The target is Thiamine-binding protein domain-containing protein: MSVLLQMAMFPTDKSESKSKEVSEVIKIIKDSGMNYQLTSMATIIETSTMKEALALVEKCYLRLEELGCSRVYATLNFDIRIGHENRLKTKIESVEKHIGEVSK

The starting nanobody, numbered sequentially along its chain, is: QGQLVESGGGLVQPGGSLRLSCADAGSTSGIAGMGWYRQAPGKERELVARIWRVLGPYYADFVKGRFTISRDNAKSTLYLQMNSLKPEDTAMYYCAKRARVGRGRSEYYWGQGTRVTVSA

Backbone model:
């Protein structure tokens, strides 16, 4: 099973830069051992189970709670396919087969 | 290096217990998780349990509380305590580790396996 998760998660209770808090979330994703790709608006993560994807989301939120964040905004978009793997790579490759190399 | 060596398999009666061990002679740096997979004759390899550094343990639904995964970091050894064994648990059991290889990517490294037979 391939679970693609597009996630943006950040605090909304702070008036200053959020880069420290966002960096802590990305660090958890980086250290998780899941394949991921950081983009300008969100992080794309691939897991092999929905349970592990949701556990990673909760871990990221709990880190923001530890940092003293009292309000958190998040978007979570899922694309789930049974019997597939490595779609983080293969979805981009499928587009490239039709139109050639794209910026990644 | 993928130098994983499994041990602790064998023949056991239904309802019995076994403890599988997986020694990792390689570096512990960059390892994000370790797990146990199994393959019965004529079937595909399936996840049994794995433990993530940042997420803790995950168990396949068929485990139903019978198995416990753990890791001894000092010994670089992964364990699977298997209780209440059933004939359907008969399989080759493989240890795997997942290590980061850079640029948002990680890869699996596999051991050679240890055989578990549960025979009435």

Every structure and binding outcome described here is computed, and none has been measured.

The first mutant is Val54Asp+Arg105Asp. In the starting nanobody, which serves as the initial reference, Val54 of CDR2 rests against target Asp31 and Ser32, while Arg105 of CDR3 only grazes target Asn35 and Lys89. The pair is strongly disfavored by the calculation, and no reliable binding pose emerges. A carboxylate beside target Asp31 would plausibly be repelled, although the effects of the two replacements cannot be separated.

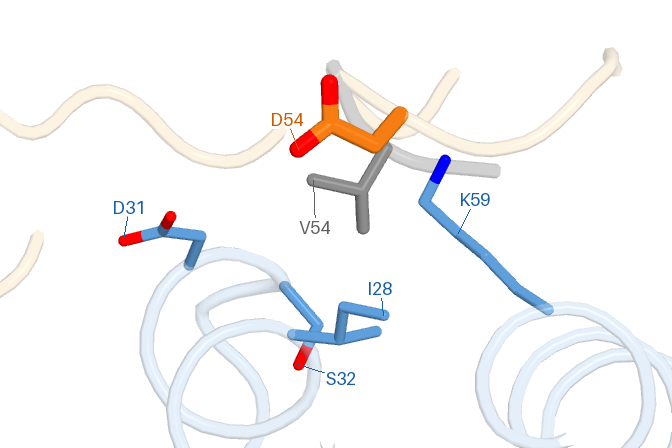
Val54Asp is shown near target Ile28, Asp31, Ser32 and Lys59, with the old side chain gray, the new one orange and target residues blue. In every panel, a dashed line is a polar contact in that particular model; the text follows the consensus of the predictions, so the two can differ.

Arg98Tyr+Gly104Ile alters two CDR3 positions. Arg98 hydrogen-bonds to target Asn35 and the backbone of target Gly33, and Gly104 pairs its backbone with that of target Tyr36. This mutant ranks far lower than the reference and cannot be placed on the target with confidence. Tyrosine may be unable to reproduce the hydrogen bonds of a guanidinium group, and a branched isoleucine may hinder the close approach of the two backbones.

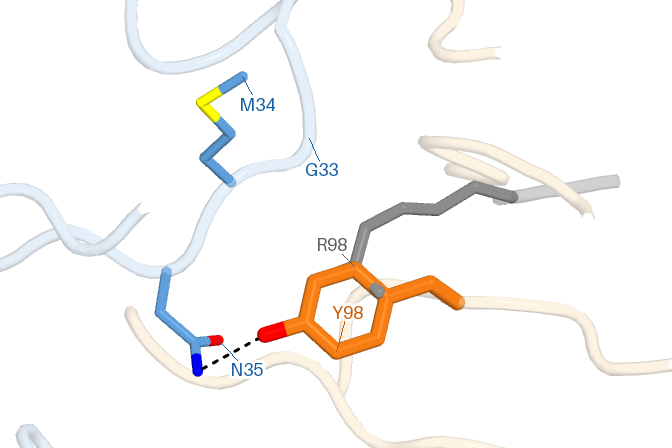
Arg98Tyr is shown beside target Gly33, Met34 and Asn35.

Arg50Thr+Arg105Tyr replaces the lightly engaged Arg105 along with Arg50 of CDR2, which hydrogen-bonds to target Ser48 and forms a salt bridge with target Glu52. The result is a much poorer predicted binder, with no dependable model of the complex. Threonine is short and uncharged, so loss of the Arg50 interactions is a likely cause, though the tyrosine may contribute.

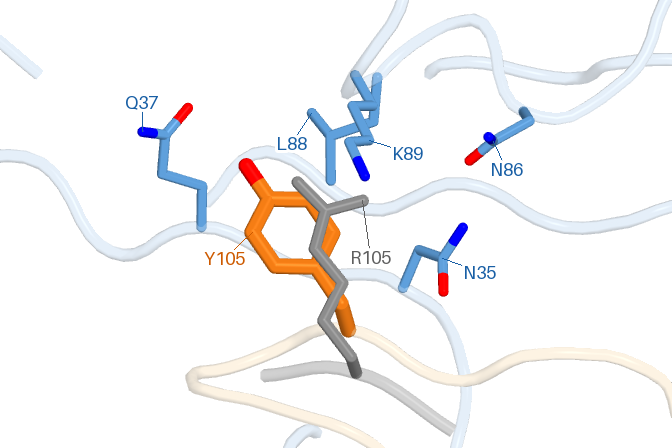
Arg105Tyr is shown with target Asn35, Gln37, Asn86, Leu88 and Lys89.

In Arg100Gln+Gly104Glu, the affected CDR3 contacts are the salt bridge from Arg100 to target Asp31 and the backbone hydrogen bond from Gly104 to target Tyr36. The combination is predicted to be very harmful, and its pose is uncertain. It removes a positive charge, adds a negative one and puts a side chain where the backbones meet, any of which could be responsible.

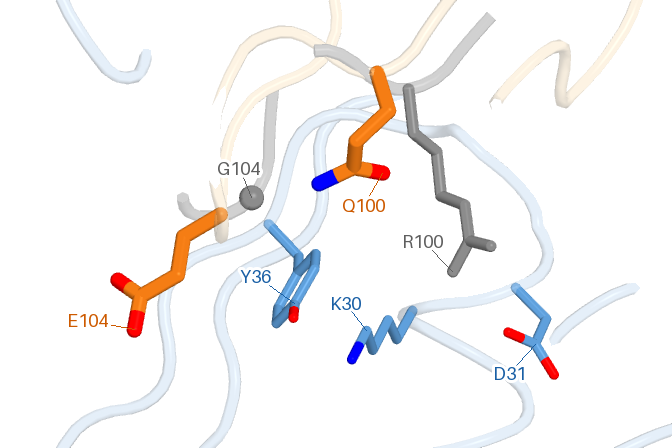
Arg100Gln and Gly104Glu are shown with target Lys30, Asp31 and Tyr36.

Pro57Ile, again made in the starting nanobody, changes a CDR2 residue that has no lasting contact with the target. It is predicted to boost binding and becomes the reference. Ile57 makes no lasting contact either, but elsewhere binder Arg105 settles against target Asn35, and binder Tyr58 loses its packing with target Thr49. These shifts do not clearly explain the gain. Releasing the backbone constraint of proline may let the loop adjust.

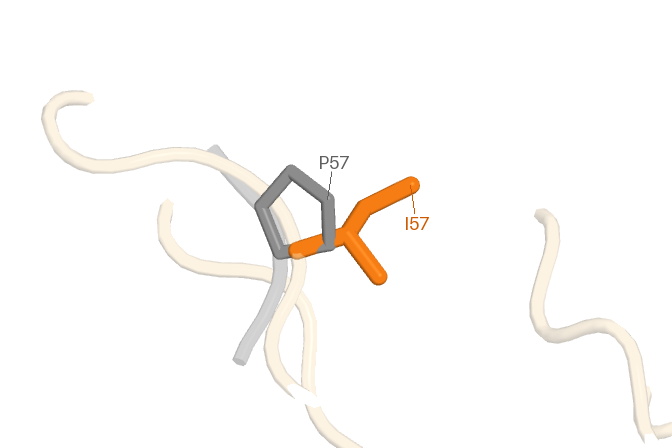
Pro57Ile is shown with no target residue near enough to be drawn.

Arg105Trp replaces the arginine that now lies against target Asn35. The mutant ranks lower and is set aside. The tryptophan hydrogen-bonds to the backbone of target Lys30 and lies over target Asp31 and Gly33. These new contacts apparently do not compensate for removing a flexible, charged side chain from a polar patch.

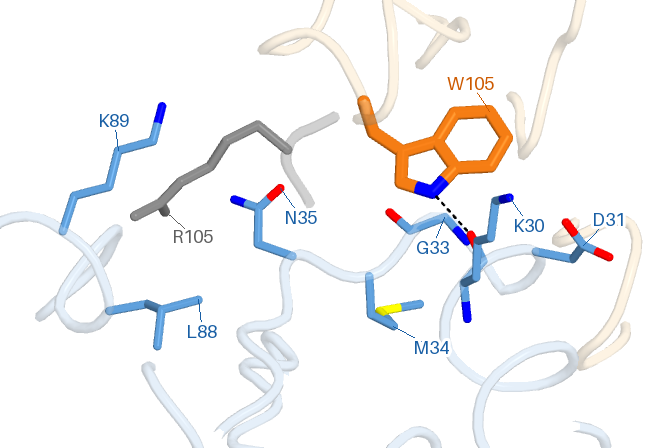
Arg105Trp is shown among target residues including Lys30, Asp31, Gly33 and Asn35.

Arg98Glu reverses the charge of a residue that leans on target Gly33 and hydrogen-bonds both to its backbone and to target Asn35. The replacement is predicted to diminish binding sharply, leaving no credible pose. Glutamate cannot donate a hydrogen bond to a backbone carbonyl, which suggests that this site depends on the reach and multiple donors of arginine.

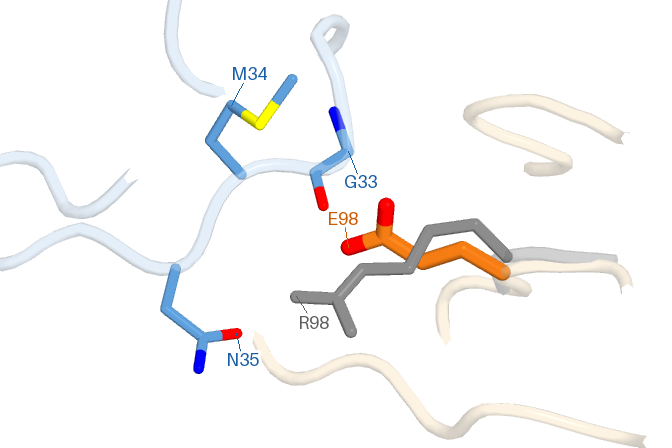
Arg98Glu, laid onto the pose of the earlier design, is shown with target Gly33, Met34 and Asn35.

Gly104Leu adds a side chain to the residue whose backbone pairs with target Tyr36. The calculation strongly disfavors it. Leucine only brushes target Asn35 and Tyr36, and the backbone hydrogen bond is gone. Binder Arg98 also stops packing against target Gly33, and binder Arg100 loses its salt bridge to target Asp31. The small size or conformational freedom of glycine probably helps seat this whole stretch of CDR3.

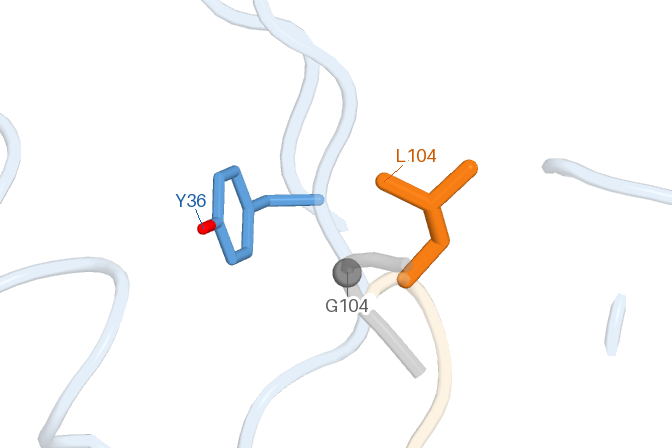
Gly104Leu is shown next to target Tyr36.

Arg103Pro+Ser106Ala changes two more CDR3 residues. Arg103 makes only glancing contact with target Tyr36, and Ser106 hydrogen-bonds through its backbone to target Asn35. The pair is predicted to be harmless but brings no gain, so the reference stands. Pro103 has no persistent contact, and Ala106 keeps the backbone bond, which needs no hydroxyl. Binder Arg98 and Arg105 lose their packing against target Gly33 and Asn35, respectively, and the salt bridge from binder Arg100 to target Asp31 disappears, suggesting that these particular contacts are dispensable.

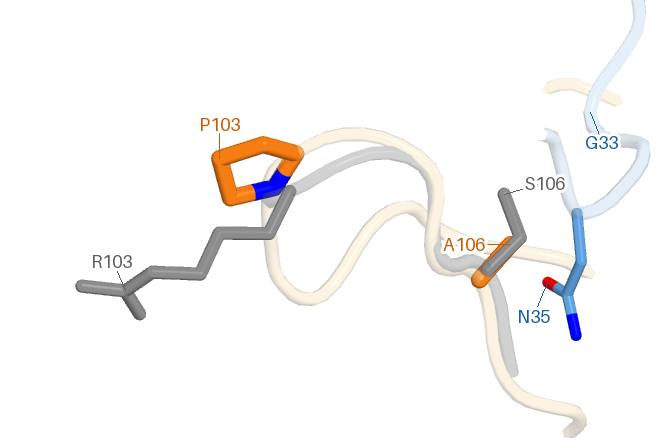
Arg103Pro and Ser106Ala are shown with target Gly33 and Asn35.

Ala32Gly removes a CDR1 methyl group that sits just within reach of target Asp31, Ser32 and Gly33. The mutant is a far poorer predicted binder, and no convincing complex is found. Such faint contacts do not account for so large an effect. Glycine may loosen CDR1 or withdraw support from the neighboring loops.

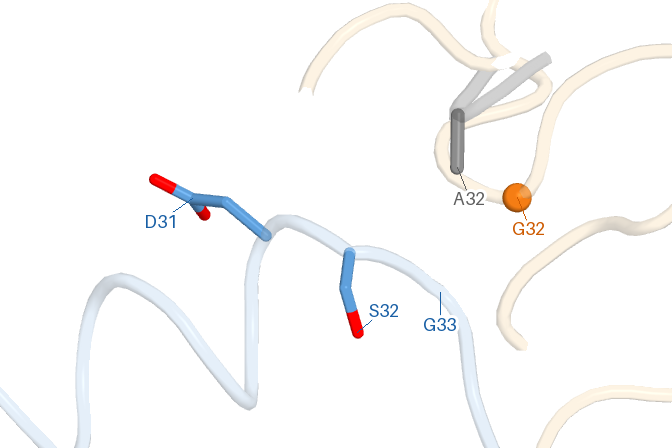
Binder Ala32Gly is shown with target Asp31, Ser32 and Gly33.

In Tyr58Ile+Ala99Lys, the CDR2 tyrosine being replaced lies against target Lys51, whereas the CDR3 alanine has no regular partner on the target. The pair is favored by the calculation and joins Pro57Ile in the reference. Ile58 packs against both Lys51 and Glu52 of the target helix, and Lys99 makes no lasting contact. Binder Asp61, in the framework, gains a salt bridge to target Lys51, while binder Arg100 trades its salt bridge with target Asp31 for a hydrogen bond to that residue's backbone. The more compact isoleucine may fit the helix better, but an effect of the added lysine cannot be excluded.

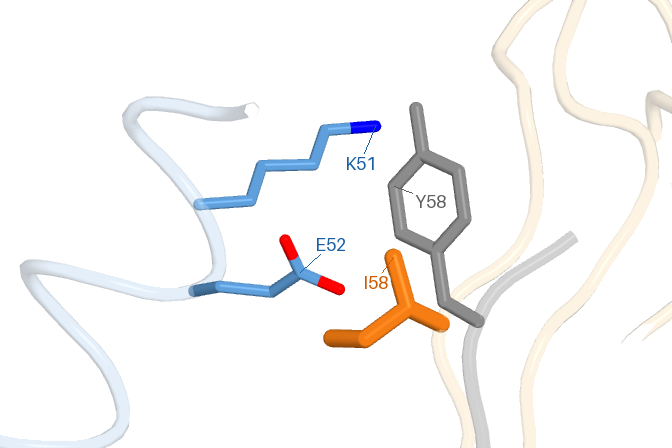
Tyr58Ile is shown with target Lys51 and Glu52.

Trp52Lys+Arg98His spans CDR2 and CDR3. Trp52 presses against target Met34 and Glu52 and hydrogen-bonds to the latter, and Arg98 bonds to target Asn35 and the target Gly33 backbone. The mutant ranks far lower, without a trustworthy pose. Although lysine could in principle pair with target Glu52, it lacks the broad face of an indole, and histidine is probably too short to stand in for arginine. Either loss might suffice.

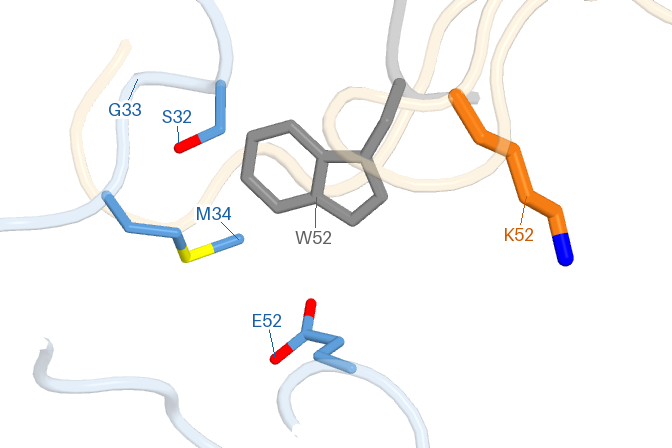
Binder Trp52Lys is shown with target Ser32, Gly33, Met34 and Glu52.

Arg103Val+Gly104Lys replaces an arginine that now has no stable contact and the glycine paired with the backbone of target Tyr36. It is predicted to be harmful. Val103 skims target Lys30 and Tyr36, while Lys104 lies against target Tyr36 and hydrogen-bonds to target Gln37. The backbone pairing is lost, however, along with the hydrogen bond from binder Arg100 to target Asp31 and the packing of binder Arg105 and Ser106. Side-chain contacts at position 104 seem a poor exchange for a closely seated loop.

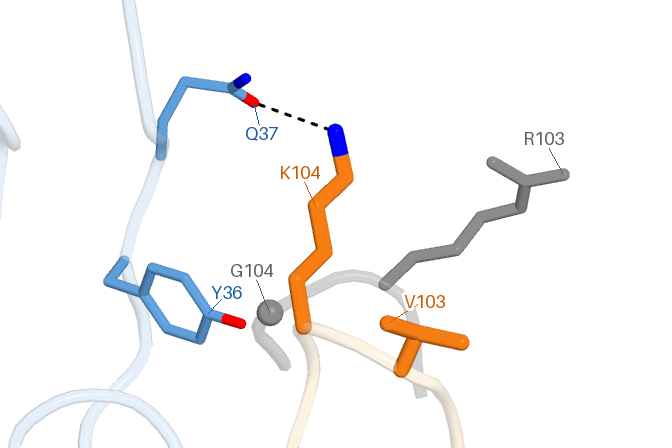
Arg103Val and Gly104Lys are shown with target Tyr36 and Gln37.

Arg100Ile+Tyr108Asp changes Arg100, which hydrogen-bonds to the backbone of target Asp31, and a CDR3 tyrosine with no sustained target contact. This mutant is a better predicted binder, and both replacements are carried forward. Ile100 nestles against target Asp31 and Gly33, while Asp108 finds no regular partner. Nonpolar packing appears able to substitute for a polar bond at position 100, although the gain cannot be assigned to either replacement alone.

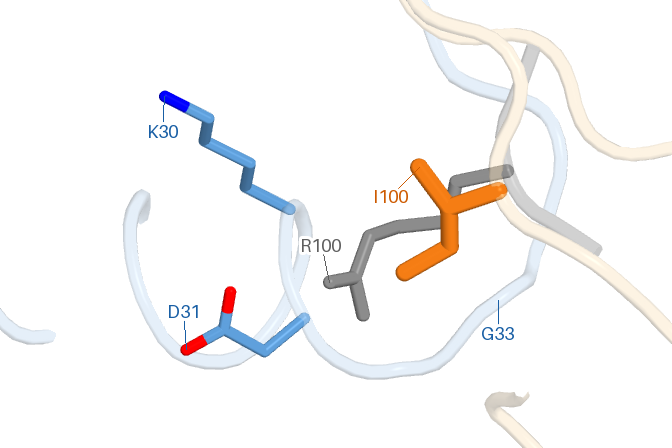
Arg100Ile is shown with target Lys30, Asp31 and Gly33.

Gly104Arg places a long, charged side chain on the backbone partner of target Tyr36. It is disfavored by the calculation. Arg104 makes no enduring contact, binder Arg105 no longer rests on target Asn35, and binder Ser106 loses both its packing with target Gly33 and its backbone bond to target Asn35. As with leucine and lysine, the disturbance spreads along the loop, consistent with a need for glycine itself.

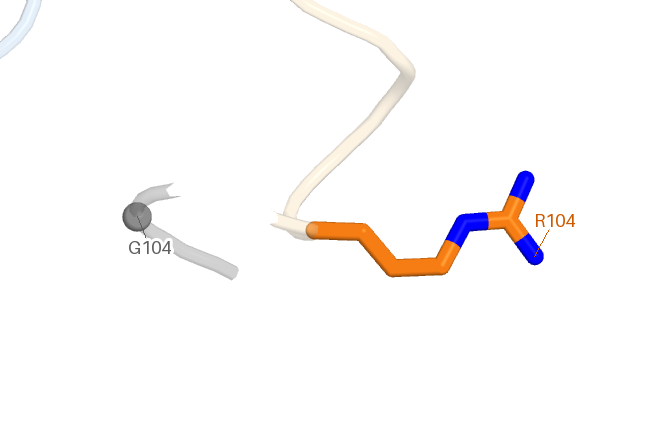
Gly104Arg is shown with the earlier binder laid onto the new pose and no target residue near enough to be drawn.

Val54Ile adds one carbon to a CDR2 side chain that touches target Asp31, Ser32 and Lys59. The mutant ranks about level with the reference and is not retained. Isoleucine keeps the packing with target Asp31 and Lys59 but not Ser32, so the site seems to accept a slightly larger aliphatic group without rewarding it.

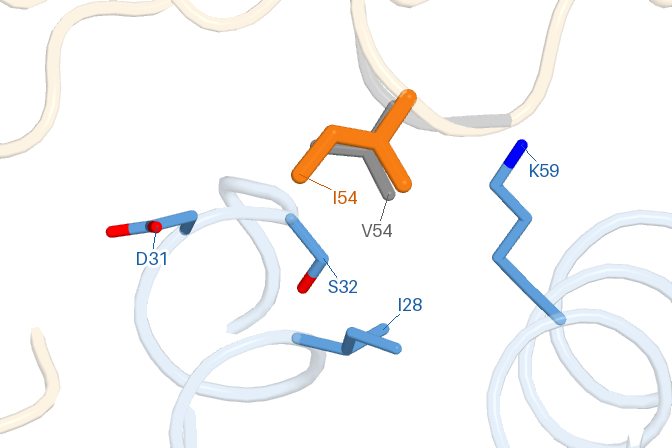
Val54Ile is shown with target Ile28, Asp31, Ser32 and Lys59.

The best design overall is Pro57Ile+Tyr58Ile+Ala99Lys+Arg100Ile+Tyr108Asp, which ranks far higher than the starting nanobody and has a confidently predicted interface. Its sequence is: QGQLVESGGGLVQPGGSLRLSCADAGSTSGIAGMGWYRQAPGKERELVARIWRVLGIIYADFVKGRFTISRDNAKSTLYLQMNSLKPEDTAMYYCAKRKIVGRGRSEDYWGQGTRVTVSA

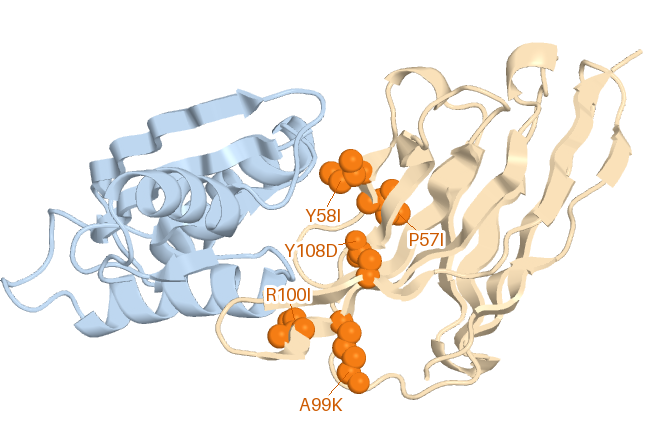
The final complex is shown with the target pale blue, the binder pale orange and the side chains that differ from the start as orange spheres.

The predictions favor a binder that holds two neighboring parts of this target. Around the target helix bearing Lys51 and Glu52, the preferred design offers a long cation at position 50, a hydrogen-bonding aromatic ring at 52 and aliphatic side chains at 54, 55 and 58, with valine or isoleucine serving equally at 54. Binder Leu55 covers target Glu52, Ala55 and Leu56, while binder Asp61 and the backbone of binder Tyr59 engage target Lys51.

Along the target loop from Gly33 to Tyr36, the predictions favor close hydrogen bonding, with arginine as donor at binder position 98, glycine at 104 and a small residue at 106. Arginine is preferred to tryptophan at 105, and isoleucine suits 100, at least alongside Asp108. Away from the main contacts, isoleucine is preferred to proline at 57, and alanine to glycine at 32. The calculations argue against adding a side chain at 104 or giving up the arginine at 98 and, on the weaker evidence of paired replacements, against an acid at 54 or the loss of binder Arg50 or Trp52.